# A Three-Helix Minibinder Against a Tyrosine Kinase Domain

A phenylalanine lying among charged and polar side chains is the most distinctive feature of this site. It belongs to the target, a non-specific protein-tyrosine kinase from Euteleostomi, shown here as a sequence that may be only one domain of it. The binder is a 77-residue minibinder. Structures and binding effects alike are computed: they are a prediction model's reasonable guesses, not laboratory measurements.

Target sequence: MQCEEGTEWLLELLMEVQLQQYFLRIRDDLNVTRLSHFDYVKNEDLEKIGMGRPGQRRLWEAVKRRKAMCKRNNFLTENGQKTS

Starting binder sequence: QQLLAAASTLAGLAIIAKRFMKNLKQMRAEFLERMRKAREKNGGEDEKEEEEEMRAFMKMERELIEAFMRWMRRKLQ

Predicted starting complex, target first:
């Protein structure tokens, strides 16, 4: 699974929570091209691109889920290489 | 979650594509309604600004479709 290659991961994340209409604004106005870039995004930024509070909550849930998924994948890869 | 699991099958991808197109059509309908209401207020005086907004929307729509098509291709490989 490719957590951060290109921008397809961002579209995938947004489709999971039906926020794909914000894809270009998040990518281009908020400069999100990697998952960690969401650390610099604030709710007021999302409000400025037209995302209301229910959408903001769904977005943060999706970001949290994807960060956990990517952390798990890195853990499994690291542990699989740990022994012989 | 349900999206990722559905994307692993051709039938699931078709459902996802249909939903994406439905959402896109709704976005387009909402944009056109905004433009219609703006035209009614201005009596058609801002034709150049209207063309600029239409061009910006069409660009956004094209880029979103292209990103979705790339996503679909990756799921099919």
């Amino acid at each position: 699974m490719q957590c951060e290659e290109g921008t397809e991961w961002l579209l995938e994340l947004l489709m999971e929570v039906q926020l794909q209409q914000y894809f270009l604004r998040i990518r281009d106005d908020l400069n999100v091209t990697r998952l960690s870039h969401f650390d610099y995004v604030k709710n007021e930024d999302l409000e400025k691109i037209g995302m209301g509070r229910p959408g903001q909550r769904r977005l943060w849930e999706a970001v949290k889920r994807r960060k956990a998924m990517c952390k798990r994948n890195n853990f499994l890869t690291e542990n699989g290489q740990k022994t012989s | 979650q349900q999206l990722l699991a559905a994307a692993s099958t051709l039938a699931g991808l078709a459902i996802i594509a249909k939903r994406f197109m439905k959402n896109l059509k709704q976005m387009r309908a909402e944009f056109l309604e905004r433009m219609r209401k703006a035209r009614e207020k201005n009596g058609g005086e801002d034709e150049k600004e209207e063309e600029e907004e239409m061009r910006a929307f069409m660009k956004m729509e094209r880029e979103l479709i292209e990103a979705f098509m790339r996503w679909m291709r990756r799921k099919l490989q």

The phenylalanine is the target's Phe23. On one side of it lies a helix carrying Glu8, Glu12 and Glu16 beside the oily Leu11 and Met15; on the other lie Leu24, Arg25 and Arg27. The starting binder covers the site mostly with its third helix, helped by its first two. Each mutant below is compared with the current lead, which at first is this starting design.

## 1. Leucine 64 to tyrosine, phenylalanine 20 to leucine

Binder Leu64, on helix 3, rests against the target's Phe23. Binder Phe20, on helix 2, only grazes the target's Met15 and Gln20. The outcome of the two changes is a large predicted loss of binding to the target, and the lead is unchanged. The model finds no reliable placement for this mutant. Altered size and polarity against an oily surface may contribute, but the changes cannot be separated.

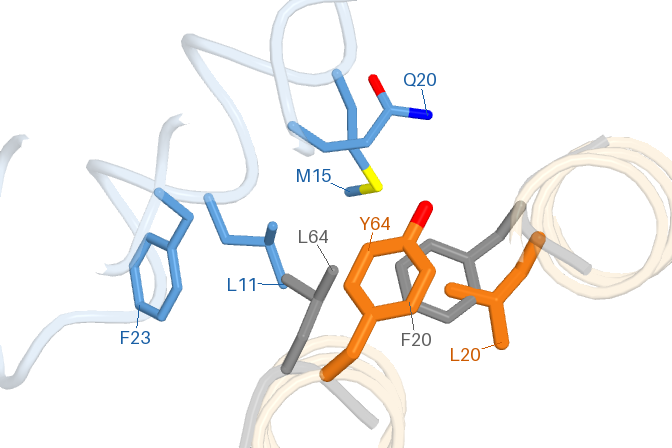
Leucine 64 to tyrosine and phenylalanine 20 to leucine, laid onto the earlier pose, with the target's Leu11, Met15, Gln20 and Phe23; old side chains are gray, new ones orange and target residues blue. These views use one predicted model apiece and draw its polar contacts as dashes; the text goes by what most predictions agree on, which may be fewer bonds.

## 2. Glutamate 63 to asparagine

Binder Glu63, on helix 3, lies against the target's Leu24 and forms a salt bridge with its Arg27, though the like-charged Asp28 is close. Following this change, the binder is predicted to bind the target far more weakly, so the lead stays. No trustworthy pose emerges. Asparagine has no charge to offer Arg27, which probably matters more than any relief near Asp28.

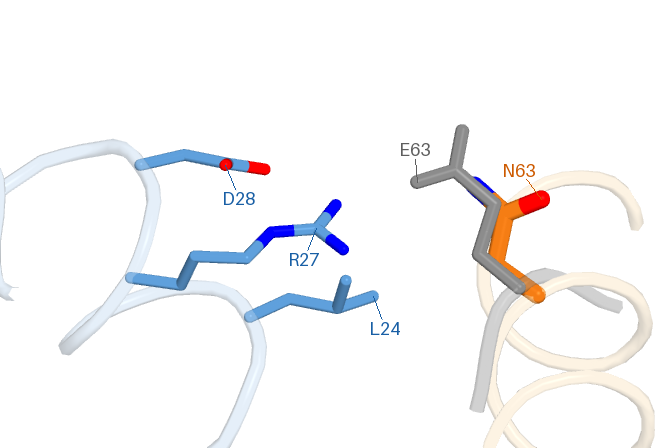
Glutamate 63 to asparagine, laid onto the earlier pose, with the target's Leu24, Arg27 and Asp28.

## 3. Glutamine 1 to serine

Binder Gln1, in the loop before helix 1, lies against the target's Arg65. The serine mutant is scored against the current lead, and its predicted binding is judged better; it becomes the new lead. Ser1 gives up Arg65 and hydrogen-bonds to the target's Glu16 instead. A small polar residue seems to suit this acidic edge.

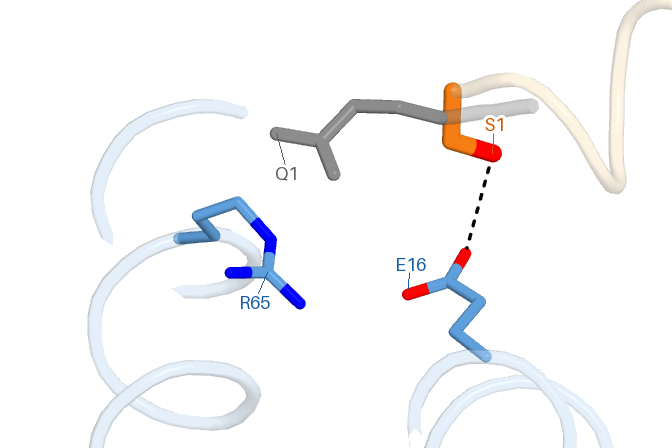
Glutamine 1 to serine, with the target's Glu16 and Arg65.

## 4. Arginine 19 to asparagine, glutamate 61 to glutamine

Binder Arg19, on helix 2, and Glu61, on helix 3, have no steady contact with the target. The outcome of the two changes is a large predicted loss of binding to the target, and the lead is kept. The new residues touch nothing either, but the pose shifts and binder Leu3 loses the target's Glu12, Met15 and Glu16. Why two distant changes should do this is not explained by the contacts.

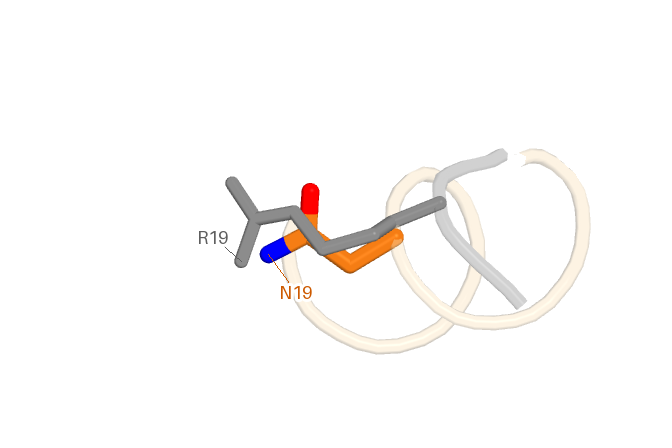
Arginine 19 to asparagine, with no target residue close enough to be drawn.

## 5. Leucine 64 to phenylalanine

In the current lead, binder Leu64 lies against the target's Gln20 and Phe23. Following this change, the binder is predicted to bind the target far more weakly, and the lead stands. No dependable pose is found. Since phenylalanine is also oily, its greater bulk is the likelier problem.

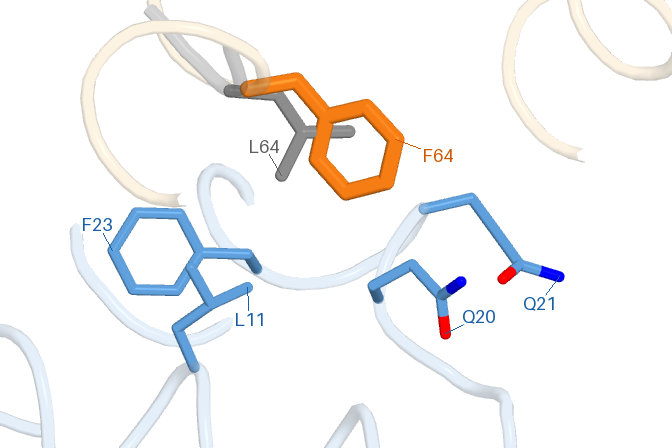
Leucine 64 to phenylalanine, laid onto the earlier pose, with the target's Leu11, Gln20, Gln21 and Phe23.

## 6. Methionine 27 to tyrosine, methionine 60 to glutamate

Binder Met27, on helix 2, covers the target's Gln21, while binder Met60, on helix 3, covers its Leu24. The double mutant is scored against the current lead, and its predicted binding is judged better; it becomes the new lead. Tyr27 keeps Gln21 and adds a hydrogen bond to the target's Arg25. Glu60 keeps Leu24 and adds a salt bridge with Arg25. Binder Asn23 also gains contacts with Gln20 and Gln21, whereas Glu63 loses its salt bridge with Arg27 and Arg70 loses Glu8. Polar and acidic groups plausibly suit Arg25, though the two changes' shares are unknown.

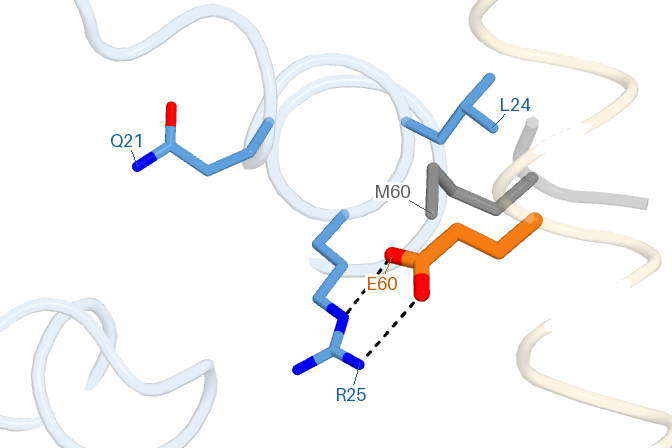
Methionine 60 to glutamate, with the target's Gln21, Leu24 and Arg25.

## 7. Leucine 64 to tyrosine, tryptophan 71 to asparagine

Binder Leu64 now touches the target's Gln20, Gln21 and Phe23. Binder Trp71, on helix 3, spreads over the target's Glu8, Glu12 and Met15 and hydrogen-bonds to Glu12. The outcome of the two changes is a large predicted loss of binding to the target; the lead remains. The model cannot place the mutant with confidence. Asparagine offers far less surface than tryptophan, which may be part of the cause.

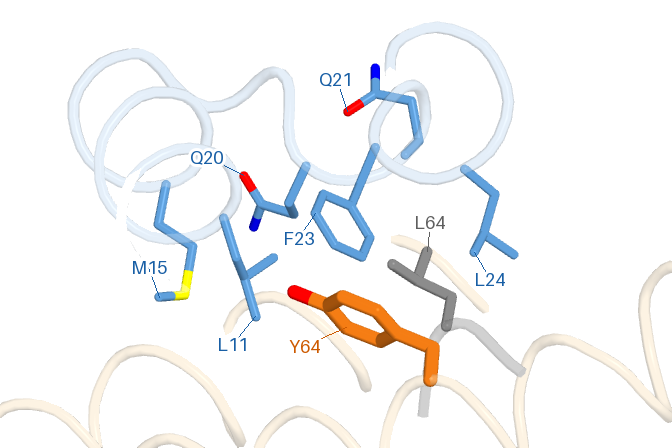
Leucine 64 to tyrosine, laid onto the earlier pose, with the target's Leu11, Met15, Gln20, Gln21, Phe23 and Leu24.

## 8. Tryptophan 71 to methionine

Here binder Trp71, with the same contacts to the target's Glu8, Glu12 and Met15, is changed alone. Following this change, the binder is predicted to bind the target far more weakly, and the lead is retained. Met71 still covers Glu8, Glu12 and Met15, and reaches Leu11, but the hydrogen bond to Glu12 is gone. Binder Ser1 loses Glu16, and Leu3 loses Glu12 and Met15. Methionine is oily but cannot replace tryptophan's polar ring group, a likely reason for the loss.

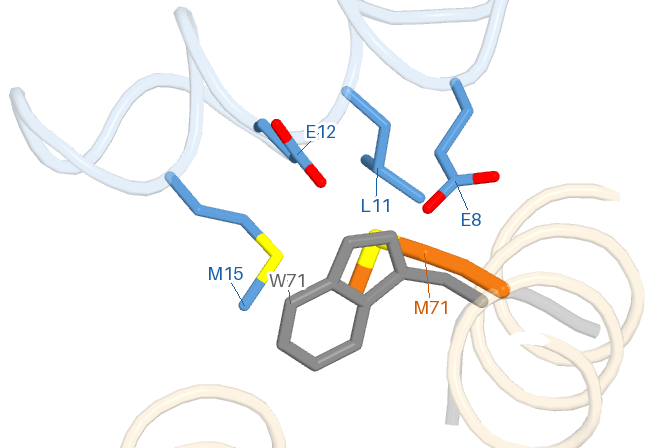
Tryptophan 71 to methionine, with the target's Glu8, Leu11, Glu12 and Met15.

## 9. Phenylalanine 20 to lysine, glutamate 60 to lysine

Binder Phe20 lies on the target's Gln20, and binder Glu60 holds its Leu24 and Arg25, the latter by a salt bridge. The double mutant is scored against the current lead, and its predicted binding is judged far worse; the lead is unchanged. No convincing pose is returned. Lysine 60 would set positive charge near Arg25, a probable but not isolated cause.

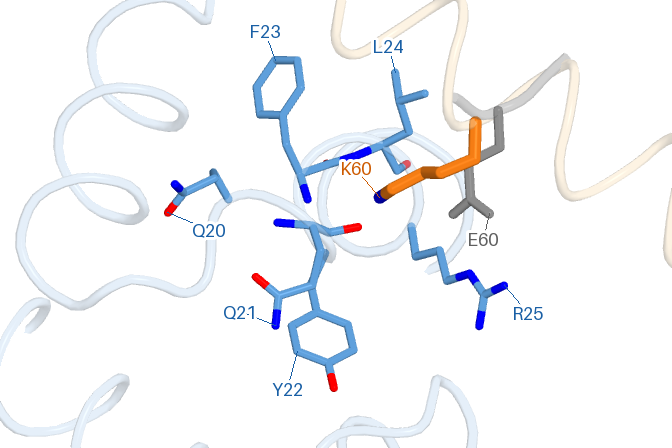
Glutamate 60 to lysine, laid onto the earlier pose, with the target's Gln20, Gln21, Tyr22, Phe23, Leu24 and Arg25.

## 10. Alanine 56 to arginine, alanine 67 to isoleucine

Binder Ala56, on helix 3, has no steady contact with the target, while Ala67, on the same helix, touches its Phe23. The outcome of the two changes is a predicted gain in binding to the target, and this mutant becomes the new lead. Arg56 forms a salt bridge with the target's Asp29, despite the like-charged Arg25 nearby, and Ile67 stays on Phe23. Binder Glu63 regains its salt bridge with Arg27, while Tyr27 loses its hydrogen bond to Arg25. Added charge pairing and a larger oily side chain may both help; neither is tested alone.

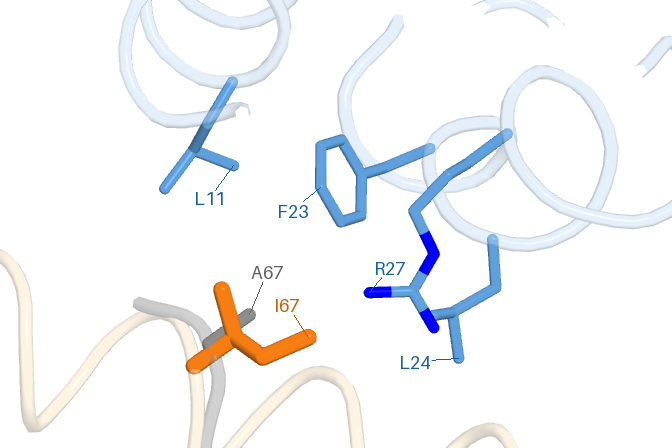
Alanine 67 to isoleucine, with the target's Leu11, Phe23, Leu24 and Arg27.

## 11. Tyrosine 27 to leucine, glutamate 60 to glutamine

Binder Tyr27 now lies on the target's Gln21 and Tyr22, and Glu60 on its Leu24 and Arg25, with the salt bridge to Arg25. Following these changes, the binder is predicted to bind the target far more weakly, so the lead holds. Leu27 keeps only Gln21, and Gln60 only Leu24. Binder Phe20 loses Met15 and Gln20, though Ile67 and Phe68 gain Leu11. Uncharged glutamine cannot form the salt bridge, which may explain part of the loss.

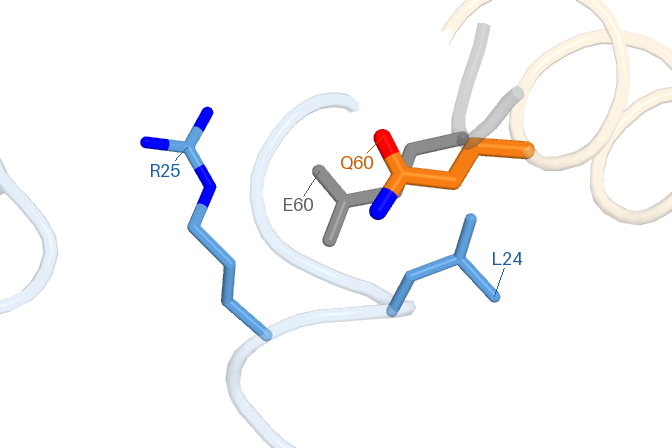
Glutamate 60 to glutamine, with the target's Leu24 and Arg25.

## 12. Aspartate 46 to glycine, isoleucine 65 to methionine

Binder Asp46, in a loop, and Ile65, on helix 3, have no steady contact with the target. The double mutant is scored against the current lead, and its predicted binding is judged equivalent; the lead is not replaced. Gly46 and Met65 make no steady contact either, which fits the flat result.

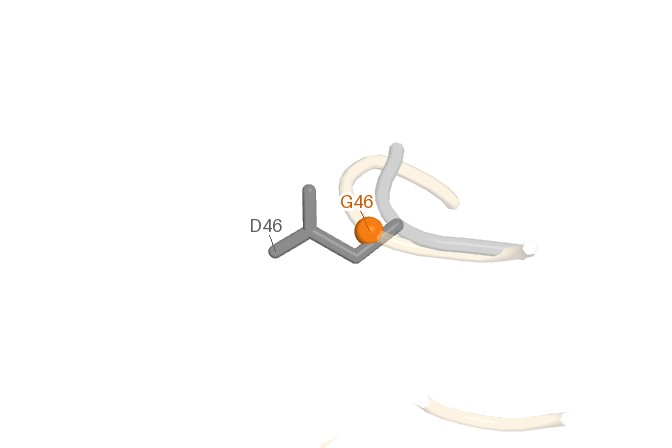
Aspartate 46 to glycine, with no target residue close enough to be drawn.

## 13. Arginine 74 to lysine

Binder Arg74, near the end of helix 3, forms a salt bridge with the target's Glu8. The outcome of this change is no real difference in predicted binding to the target, and the lead stays in place. Lys74 keeps the salt bridge, although neighboring Lys75 loses its own with Glu8. Preserved positive charge is the likely reason.

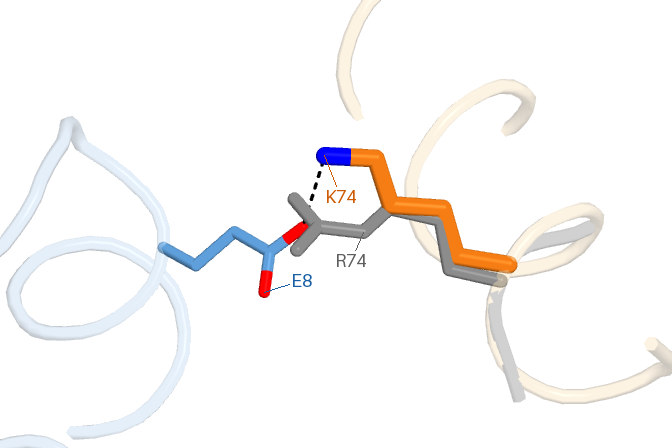
Arginine 74 to lysine, with the target's Glu8.

## 14. Leucine 3 to alanine, leucine 64 to lysine

Binder Leu3, on helix 1, covers the target's Glu12, Met15 and Glu16; binder Leu64 covers its Gln21 and Phe23. Following these changes, the binder is predicted to bind the target far more weakly, and the lead is kept. The mutant has no reliable pose. Less oily surface at position 3 and a charge facing Phe23 could each contribute.

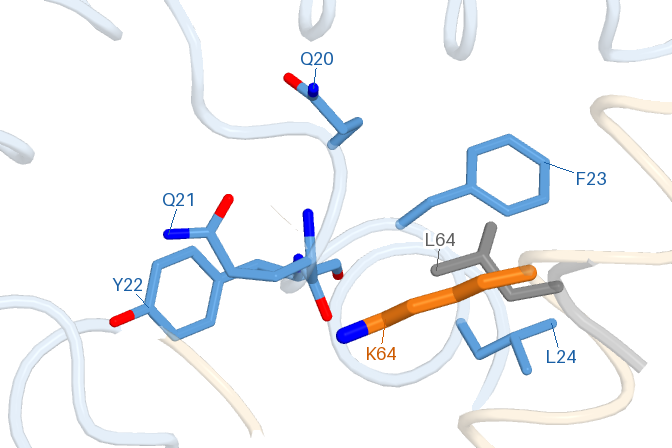
Leucine 64 to lysine, laid onto the earlier pose, with the target's Gln20, Gln21, Tyr22, Phe23 and Leu24.

## 15. Leucine 64 to asparagine, tryptophan 71 to asparagine

Binder Leu64 again meets the target's Gln21 and Phe23. Binder Trp71 covers its Glu8, Leu11, Glu12 and Met15, with the hydrogen bond to Glu12. The double mutant is scored against the current lead, and its predicted binding is judged far worse; the lead is unchanged. No pose can be trusted. Two small polar residues replace two large oily surfaces, a plausible joint cause.

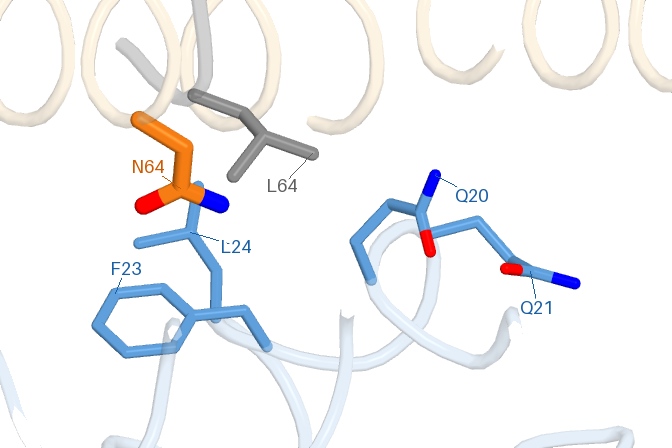
Leucine 64 to asparagine, laid onto the earlier pose, with the target's Gln20, Gln21, Phe23 and Leu24.

## 16. Phenylalanine 20 to lysine, glutamate 60 to aspartate

Binder Phe20 touches the target's Met15 and Gln20, and Glu60 holds Leu24 and Arg25. The outcome of the two changes is a large predicted loss of binding to the target, and the lead remains. Again the placement is uncertain. Aspartate keeps the negative charge but is shorter; lysine puts a charge beside oily Met15. Either could matter.

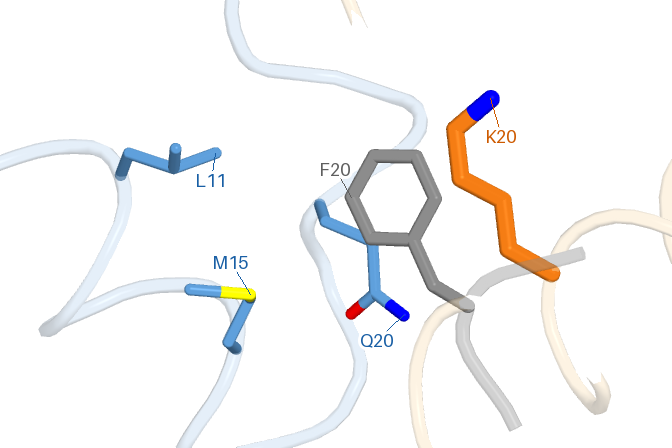
Phenylalanine 20 to lysine, laid onto the earlier pose, with the target's Leu11, Met15 and Gln20.

## 17. Glutamate 60 to isoleucine, glutamate 63 to leucine

Both binder glutamates lie on the target's Leu24, and they form salt bridges with Arg25 (Glu60) and Arg27 (Glu63). Following these changes, the binder is predicted to bind the target far more weakly, and the lead stands. No firm pose results. Oily replacements can still meet Leu24 but cannot pair with the arginines, the probable weakness.

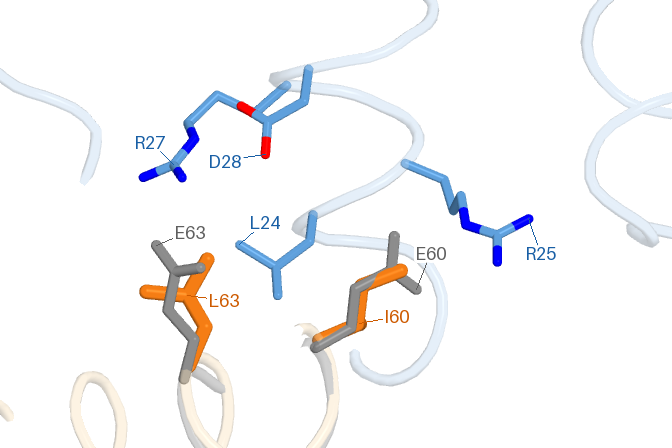
Glutamate 60 to isoleucine and glutamate 63 to leucine, laid onto the earlier pose, with the target's Leu24, Arg25, Arg27 and Asp28.

## The best design

The best design overall is the mutant from section 10. It carries serine 1, tyrosine 27, arginine 56, glutamate 60 and isoleucine 67, and its predicted binding is far better than the starting design's.

Final binder sequence: SQLLAAASTLAGLAIIAKRFMKNLKQYRAEFLERMRKAREKNGGEDEKEEEEEMRRFMKEERELIEIFMRWMRRKLQ

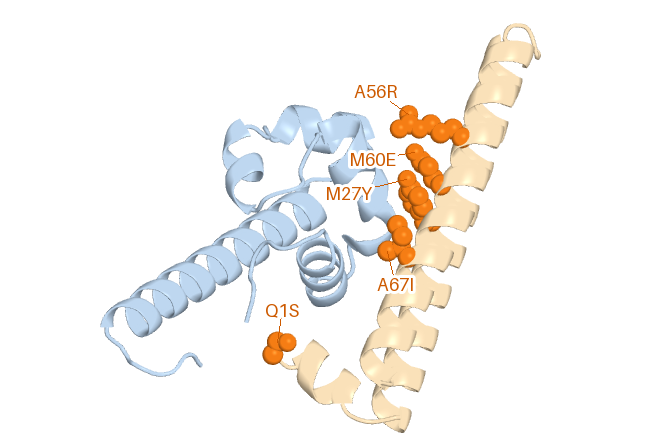
The whole final complex, with the target pale blue, the binder pale orange and the side chains that differ from the start shown as orange spheres.

## What this target wants from a binder

The predictions favor an oily center flanked by matched charges. Leucine is the best residue tried at position 64, against the target's Phe23: phenylalanine fails alone, and tyrosine, lysine and asparagine fail in company. Tryptophan 71 looks equally important, because methionine alone costs much of the predicted binding even while keeping most contacts.

Facing the target's Arg25 and Arg27, the predictions favor acids. Glutamate 63 is supported by a single change to asparagine. Glutamate 60 is supported less directly, since every change there came with another; even aspartate failed, but beside a lysine at position 20. Facing the target's Glu8, a positive charge at position 74 suffices, as arginine and lysine score alike.

Serine 1 is favored on its own evidence. Tyrosine 27, arginine 56 and isoleucine 67 arrived in pairs, so their separate worth is open, as is the need for leucine 3 and phenylalanine 20, which were only changed alongside other residues. What to avoid is polar or bulkier replacements at position 64, loss of tryptophan 71, and neutral or positive residues facing the arginines. Residues far from the target are not automatically free: one such pair changed nothing, while another was predicted to be very costly.